Client: The target is a probable transcriptional regulator from bacteria.

Target sequence: MSDRGRPRTFDRTAALRRAMELFWAKGYGGTSIAELTTAMGINSPSLYAAFGSKEALFLEATEYYTQAEGTEIWAALDEAPTACQAIENFLRRTAKAYSQTDRPQGCLIALGALHEDSSSGAICTDLRRRRAENLTTLRKRLERGVAEGELPADFDCDAVATFYATVQHGMSIQARDGASCLALMATVAGAMAAWQVLAGPDRA

Starting minibinder: MSESLAERILALWDEIAEDPEGQEPGSPSFRRHIRRGERLYAEIREKVARGEADEEERELHERLRWYLRAARKELAEAERRARQ

Here is the predicted structure of the unmutated complex.
């Protein structure tokens, strides 16, 4: 039995989830240590002993968010036989997830640290990396369509992925501002209408 | 079997995480953790000041500083409440 086998005095995962929810609702800069300790059910010494810093806690919370809230949305890209349906399913899951009233609206990753600079360096770097990884995930799904012969060999996967990533980011802002699931679904419908132009013979 | 300074600080975090009495401000364990933290802080502060600390040690120095500041504040508050 190792020394590290003793149980912790608080549920670290539950505390981390509470911190994640608060950061998701209020952002890094908008969340105080006092609010975090209250939400997490621990005192400040325990927060620093367990997580290191507010910055380190935010980074762990962001990873927790990705696993807990993002996996189902992004899984949609692998569950449909065509790229068009994969993108539509992804955006429809986005619309549902971002507008749920029992949790913060929009995406922690998309909305995070857009205006931060050197004082938030690690946070900005991590969130920028995660947004770049998300864009790559969309691009790879389109590249699969090209490789399988579904999409033309000259299909501009980068431009199309950027377009739909942009739509998802905009949905995050609209959801945060109170847009309903129905309003977001209307946005998805409009975004998928563009697919004809992007994938059609006149696309050039 | 000597432990590095970093290993000793990491062990403090584990002890705090695994000590229910040590979560209660003003308890004997809480005070013991502060005293151990203060000794480790003195050591790592000197190493950082001499430019001999690596990146991990500089991060632990900052983490220990925040912990001690918070822990001393909680202790002082608990002592004030006990006097009333």
């Amino acid at each position: 039995m190792s020394d590290r086998g003793r149980p912790r005095t608080f549920d670290r995962t539950a505390a981390l989830r509470r911190a994640m929810e608060l950061f998701w609702a209020k952002g890094y800069g908008g969340t105080s240590i006092a609010e975090l300790t209250t939400a997490m059910g621990i005192n400040s010494p325990s927060l620093y002993a367990a997580f290191g810093s507010k910055e380190a806690l935010f980074l762990e919370a962001t990873e927790y968010y990705t696993q807990a809230e993002g996996t189902e949305i992004w899984a949609a890209l692998d569950e449909a036989p065509t790229a068009c349906q994969a993108i539509e399913n992804f955006l429809r899951r986005t619309a549902k997830a971002y507008s749920q009233t029992d949790r913060p609206q929009g995406c922690l990753i998309a909305l995070g640290a857009l205006h931060e600079d050197s004082s938030s360096g690690a946070i900005c770097t991590d969130l920028r990396r995660r947004r770049a990884e998300n864009l790559t995930t969309l691009r790879k799904r389109l590249e699969r369509g090209v490789a399988e012969g579904e999409l033309p060999a000259d299909f501009d996967c980068d431009a199309v992925a950027t377009f739909y990533a942009t739509v998802q980011h905009g949905m995050s802002i609209q959801a945060r501002d109170g847009a309903s699931c129905l309003a977001l679904m209307a946005t998805v419908a409009g975004a998928m209408a563009a697919w004809q132009v992007l994938a059609g013979p006149d696309r050039a | 079997m000597s432990e590095s300074l970093a290993e000793r600080i990491l062990a403090l975090w584990d002890e705090i995480a695994e000590d229910p009495e040590g979560q209660e401000p003003g308890s004997p364990s809480f005070r013991r953790h502060i005293r151990r933290g203060e000794r480790l802080y003195a050591e790592i502060r000197e190493k950082v000041a001499r430019g001999e600390a690596d990146e991990e040690e500089r991060e632990l120095h900052e983490r220990l500083r925040w912990y001690l500041r918070a822990a001393r504040k909680e202790l002082a508050e608990a002592e004030r409440r006990a006097r009333q």

Consultant: Every structure and outcome here reflects a computed prediction of the interface, not a laboratory measurement.

Client: The first step changes the binder's alanine 70 to valine. Does the binder become less sticky toward the target?

Consultant: Yes, it is predicted to be far less sticky. Ala70, on the binder's third helix, nestles against the target's Ser44, Pro45 and Tyr48. With valine, no reliable binding arrangement emerges. Its branched side chain probably needs more room than this spot offers, so the starting sequence remains the working design.

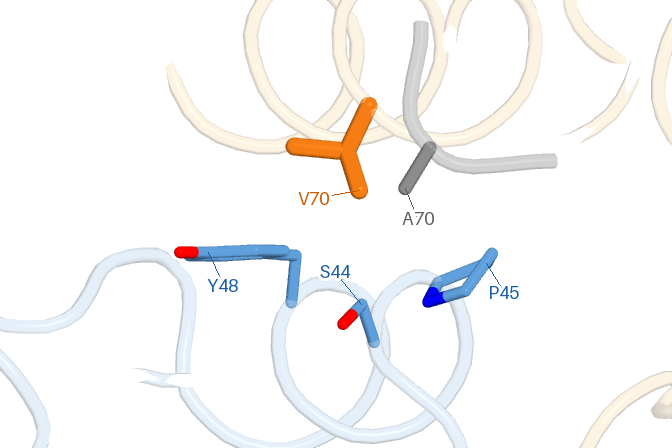
Alanine 70 to valine, with the old side chain in gray, the new one in orange, and the target's Ser44, Pro45 and Tyr48 in blue. Each close-up shows one of several predicted models, with close polar atoms joined by dashes; only those that persist from model to model count as bonds in the text.

Client: Does a variant with tyrosine 67 to isoleucine and glutamate 74 to histidine lose affinity?

Consultant: Yes, predicted affinity falls sharply. The binder's Tyr67 rests on the target's Pro45 and Ala49, and its Glu74 also meets that proline. The variant cannot be placed with confidence. Losing a broad aromatic surface beside the proline may matter, but the two changes cannot be judged separately. Neither is kept.

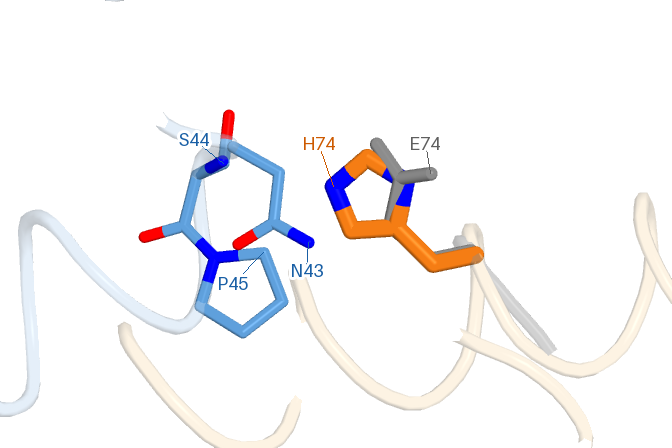
Glutamate 74 to histidine near the target's Asn43, Ser44 and Pro45, with the variant laid onto the earlier pose.

Client: Does changing glutamate 18 to asparagine weaken binding?

Consultant: No, it strengthens predicted binding. Glu18, on the binder's first helix, lies against the target's Arg6, whereas Asn18 meets the target's Thr9. The binder's Pro20 loses its own contact with that threonine. A shorter, neutral side chain may fit this target loop better, though the contacts alone don't establish why. Asn18 enters the working design.

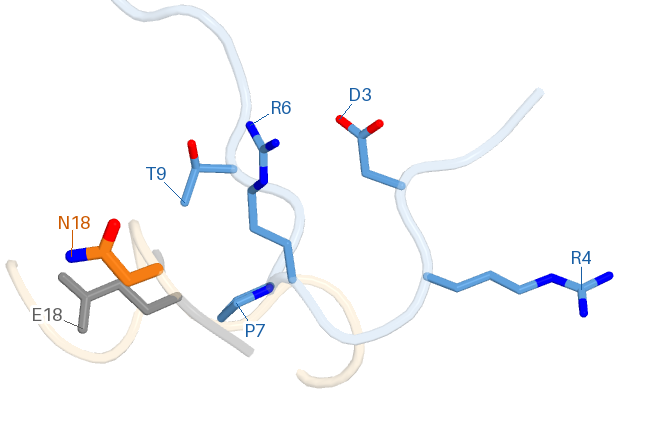
Glutamate 18 to asparagine, with the target's Arg4, Arg6, Pro7 and Thr9.

Client: What does changing its neighbor, alanine 17, to valine do to binding?

Consultant: It strengthens binding in the prediction. Ala17 only grazes the target's Thr9 and Phe10, while Val17 settles against the target's Phe10 and Ala50. The extra methyl groups plausibly fill a hydrophobic gap between the aromatic ring and the nearby helix. Val17 is carried forward.

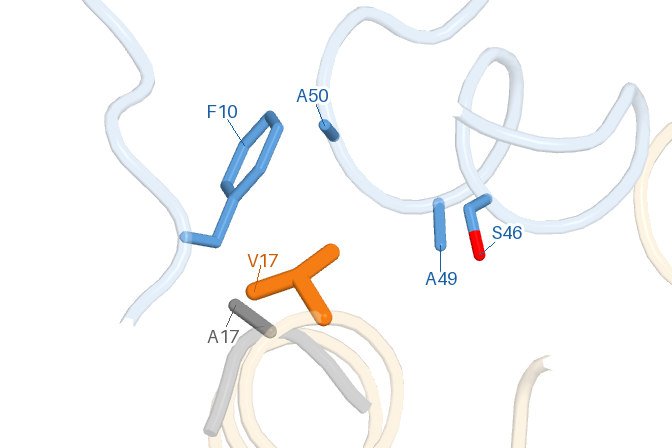
Alanine 17 to valine among the target's Phe10, Ser46, Ala49 and Ala50.

Client: With alanine 71 to isoleucine, does the binder become less sticky?

Consultant: Yes, much less sticky, as modelled. Both side chains touch the target's Pro45, but with isoleucine the binder shifts. Its Ile16 now reaches Pro45, and its Val17 gains contact with the target's Ser46 and a backbone hydrogen bond to Thr9. However, the binder's Gln23 loses a backbone hydrogen bond to the target's Asn43, and the target's Tyr48 loses both a hydrogen bond from the binder's Arg63 and contact with its Trp66. The added bulk seems to lever the third helix out of place. Ala71 stays.

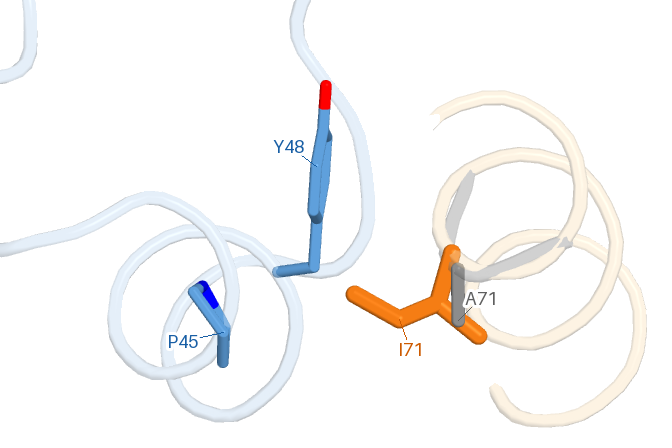
Alanine 71 to isoleucine beside the target's Pro45 and Tyr48, with the old binder laid onto the new pose.

Client: The next step is tryptophan 66 to asparagine. Does that variant lose affinity?

Consultant: No, it gains predicted affinity. Trp66, on the third helix, leans on the target's Tyr48. Asn66 keeps that contact and adds a hydrogen bond to the backbone of the target's Gly52. Glycine in a loop leaves its backbone accessible, which may make a small amide more useful here than a large ring. Asn66 joins the working design.

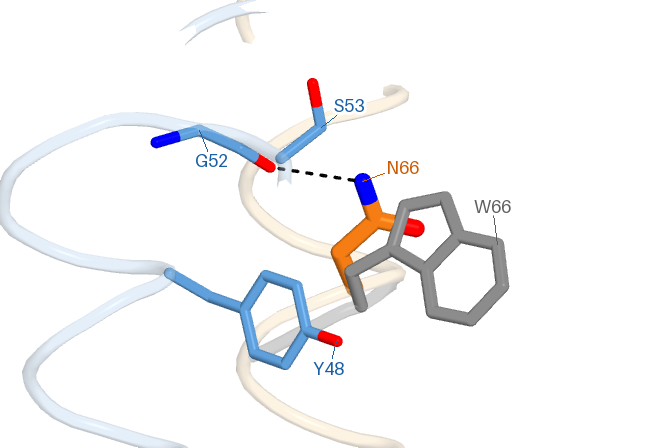
Tryptophan 66 to asparagine, with the target's Tyr48, Gly52 and Ser53.

Client: Does changing arginine 63 to proline weaken binding?

Consultant: Yes, the predicted weakening is large. Arg63 reaches from the third helix to hydrogen bond with the backbone of the target's Ala49 and Ala50, and lies against Gly52. The proline variant has no dependable placement. Proline cannot donate those hydrogen bonds and may also distort the binder's helix. Arg63 is retained.

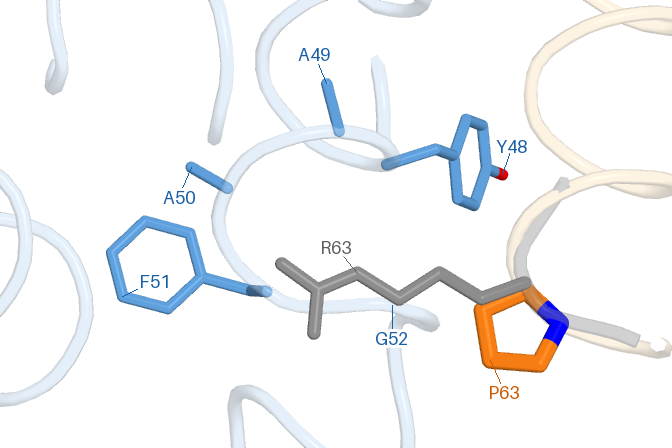
Arginine 63 to proline near the target's Ala49, Ala50 and Gly52, with the variant laid onto the earlier pose.

Client: What does alanine 70 to glycine do to binding?

Consultant: It greatly weakens predicted binding. Glycine removes the methyl group that touches the target's Ser44, Pro45 and Tyr48, and the binder's position becomes uncertain. Glycine also tends to loosen helices. Since valine fares badly too, the likely reading is a snug space that suits a methyl group. Ala70 stays.

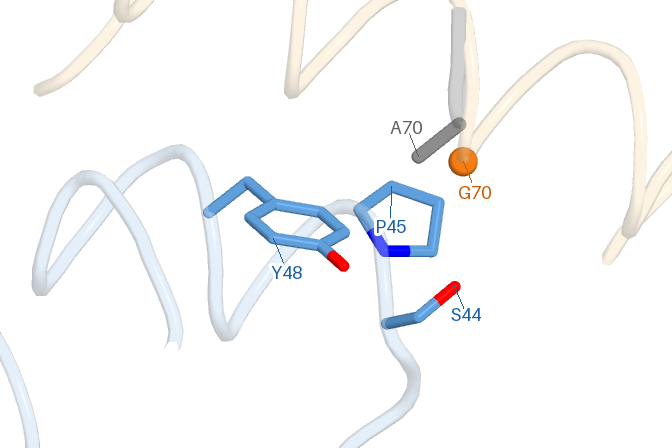
Alanine 70 to glycine beside the target's Ser44, Pro45 and Tyr48.

Client: With arginine 63 to glutamine and alanine 70 to leucine together, is the binder less sticky?

Consultant: Yes, it is expected to be far less sticky. No convincing arrangement replaces the one in which Arg63 bonds to the target's backbone and Ala70 sits against the target's Pro45. Glutamine may be too short and leucine too bulky, but this step cannot apportion the loss. Both changes are dropped.

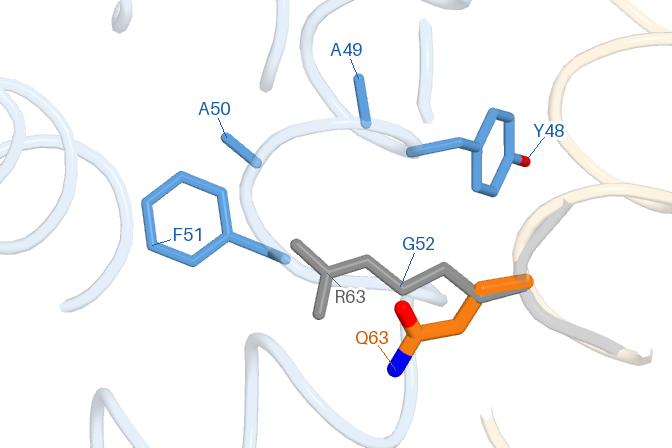
Arginine 63 to glutamine near the target's Ala49, Ala50 and Gly52, with the variant laid onto the earlier pose.

Client: Does the isoleucine 16 to leucine variant lose affinity?

Consultant: Yes, computed affinity drops. Ile16, on the first helix, presses against the target's Ala49, while Leu16 merely brushes Ala49 and Ser46. The binder's Trp13 gains a hydrogen bond to the backbone of Ala49, and its Asn18 and Tyr67 gain contact with the target's Arg8 and Ala49, respectively. Meanwhile its Val17, Phe30 and Ala70 lose their respective contacts with the target's Ala50, Pro45 and Ser44. Leucine and isoleucine are the same size, so the position of the branch probably matters. Ile16 remains.

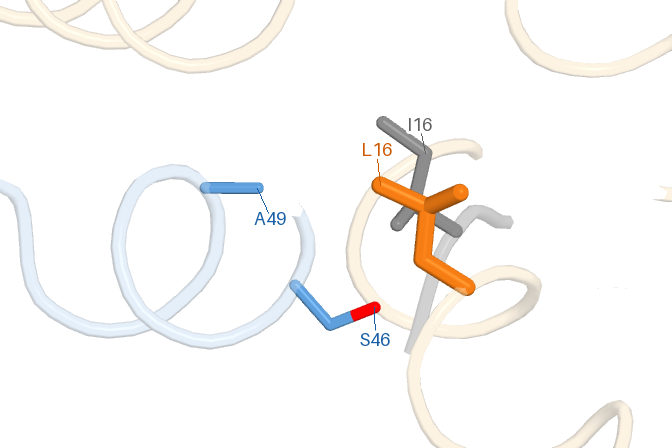
Isoleucine 16 to leucine, with the target's Ser46 and Ala49.

Client: Does combining tryptophan 13 to phenylalanine with glutamate 74 to methionine weaken binding?

Consultant: No, the pair strengthens predicted binding. On the first helix, Phe13 touches the target's Ala49 as tryptophan does. On the third, Met74 gives up glutamate's hydrogen bond to the target's Ser44, keeps contact with Pro45 and adds Asn43. The binder's Gln23 also trades a hydrogen bond to the target's Ser46 for contact with Asn43. A flexible, nonpolar methionine may suit the surface around the proline, but neither change can be credited alone. Both enter the working design.

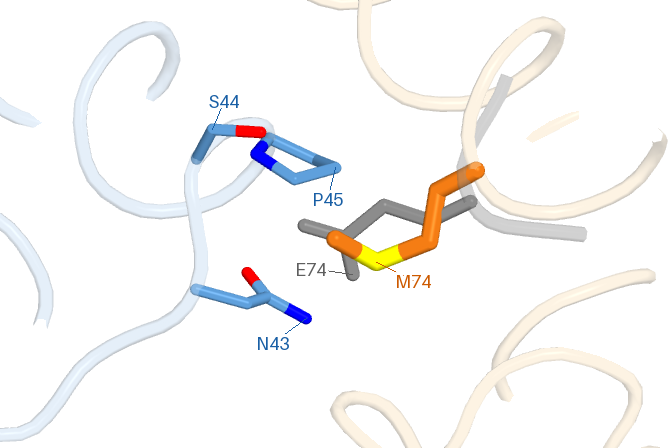
Glutamate 74 to methionine beside the target's Asn43, Ser44 and Pro45.

Client: What does arginine 63 to methionine do to binding?

Consultant: It weakens modelled binding severely, leaving no trustworthy view of the complex. Methionine resembles arginine's long stem but lacks the charged tip that donates hydrogen bonds to the backbone of the target's Ala49 and Ala50. That suggests a long nonpolar chain is not enough here. Arg63 stays.

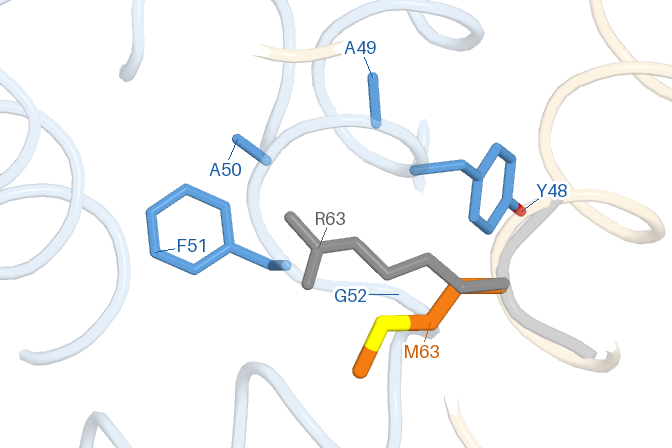
Arginine 63 to methionine near the target's Ala49, Ala50 and Gly52, with the variant laid onto the earlier pose.

Client: And with arginine 63 to histidine, does the binder become less sticky?

Consultant: Yes, far less sticky by prediction. Its placement is too uncertain to assign new contacts. Histidine can donate hydrogen bonds, but it is shorter and usually neutral, so it probably cannot reproduce arginine's hold on the target's backbone. The working design is unchanged.

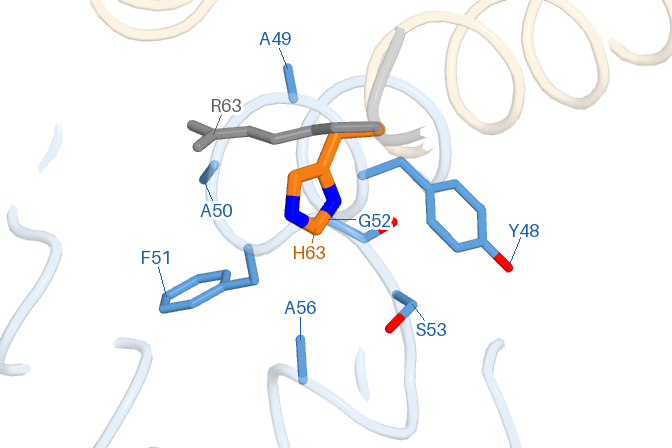
Arginine 63 to histidine near the target's Tyr48 through Ser53, with the variant laid onto the earlier pose.

Client: Does the arginine 63 to glutamate variant lose affinity?

Consultant: Yes, a large loss is predicted, and no clear binding mode appears. The target's Ala49 and Ala50 lie at the end of a helix, where exposed carbonyl oxygens generally welcome donors and positive charge. Glutamate offers neither and may be repelled. Arg63 is kept.

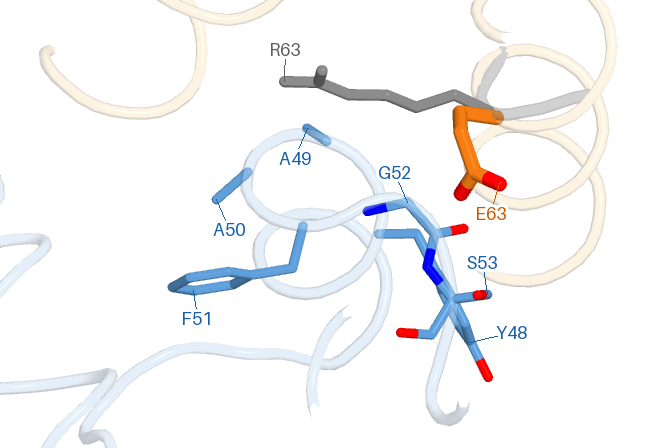
Arginine 63 to glutamate near the target's Tyr48 through Ser53, with the variant laid onto the earlier pose.

Client: Does pairing arginine 63 to serine with asparagine 66 to valine weaken binding?

Consultant: Yes, predicted binding is much weaker, and the binder sits differently. Ser63 makes a backbone hydrogen bond with the target's Ser44, and both touches and hydrogen bonds to Tyr48. Val66 meets the target's Ala34. These contacts apparently fail to replace the bonds from Arg63 and Asn66 to the backbone of the target's Ala49, Ala50 and Gly52. Valine's own effect is not isolated, and neither change is kept.

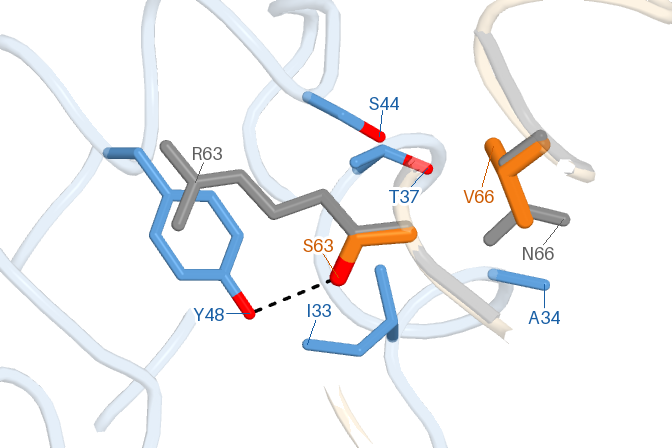
Arginine 63 to serine and asparagine 66 to valine near the target's Ala34, Ser44 and Tyr48, with the old binder laid onto the new pose.

Client: Which design ranks best overall?

Consultant: The one carrying Phe13, Val17, Asn18, Asn66 and Met74. Its modelled interface is confident, and it is predicted to bind far better than the start.

Its sequence: MSESLAERILALFDEIVNDPEGQEPGSPSFRRHIRRGERLYAEIREKVARGEADEEERELHERLRNYLRAARKMLAEAERRARQ

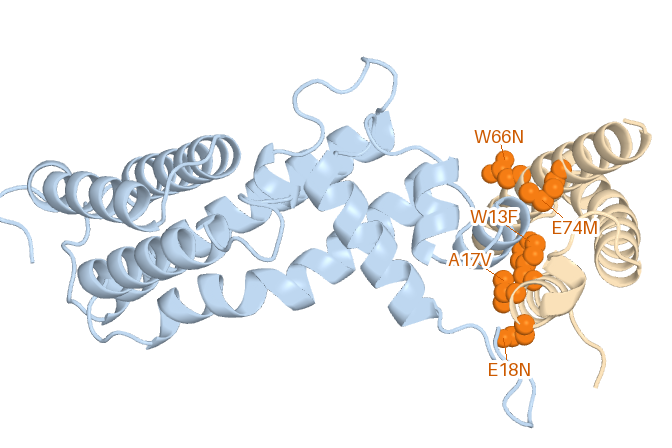
The whole final complex, with the target in pale blue, the binder in pale orange, and side chains that differ from the start as orange spheres.

Client: So what does this target want from a binder?

Consultant: The predictions favor a close fit around the target's short helix from Ser44 to Ala50, with hydrogen bonds to the backbone at its ends. On the binder's third helix, they favor arginine at 63 for the target's Ala49 and Ala50, and asparagine at 66 for Gly52. Around the target's Pro45, the best design has alanines at 70 and 71, flanked by Tyr67, Met74 and Phe30.

On the binder's first helix, they favor branched hydrophobic residues: isoleucine at 16 against the target's Ala49, and valine at 17 against Phe10 and Ala50. The binder's Asn18 and Gln23 bond to the backbone of the target's Phe10 and Asn43, respectively. Phe13 and Met74 are supported only as a pair.

The predictions argue against replacing Arg63, enlarging or shrinking Ala70, putting a bulky residue at 71, swapping Ile16 for leucine, or combining isoleucine at 67 with histidine at 74.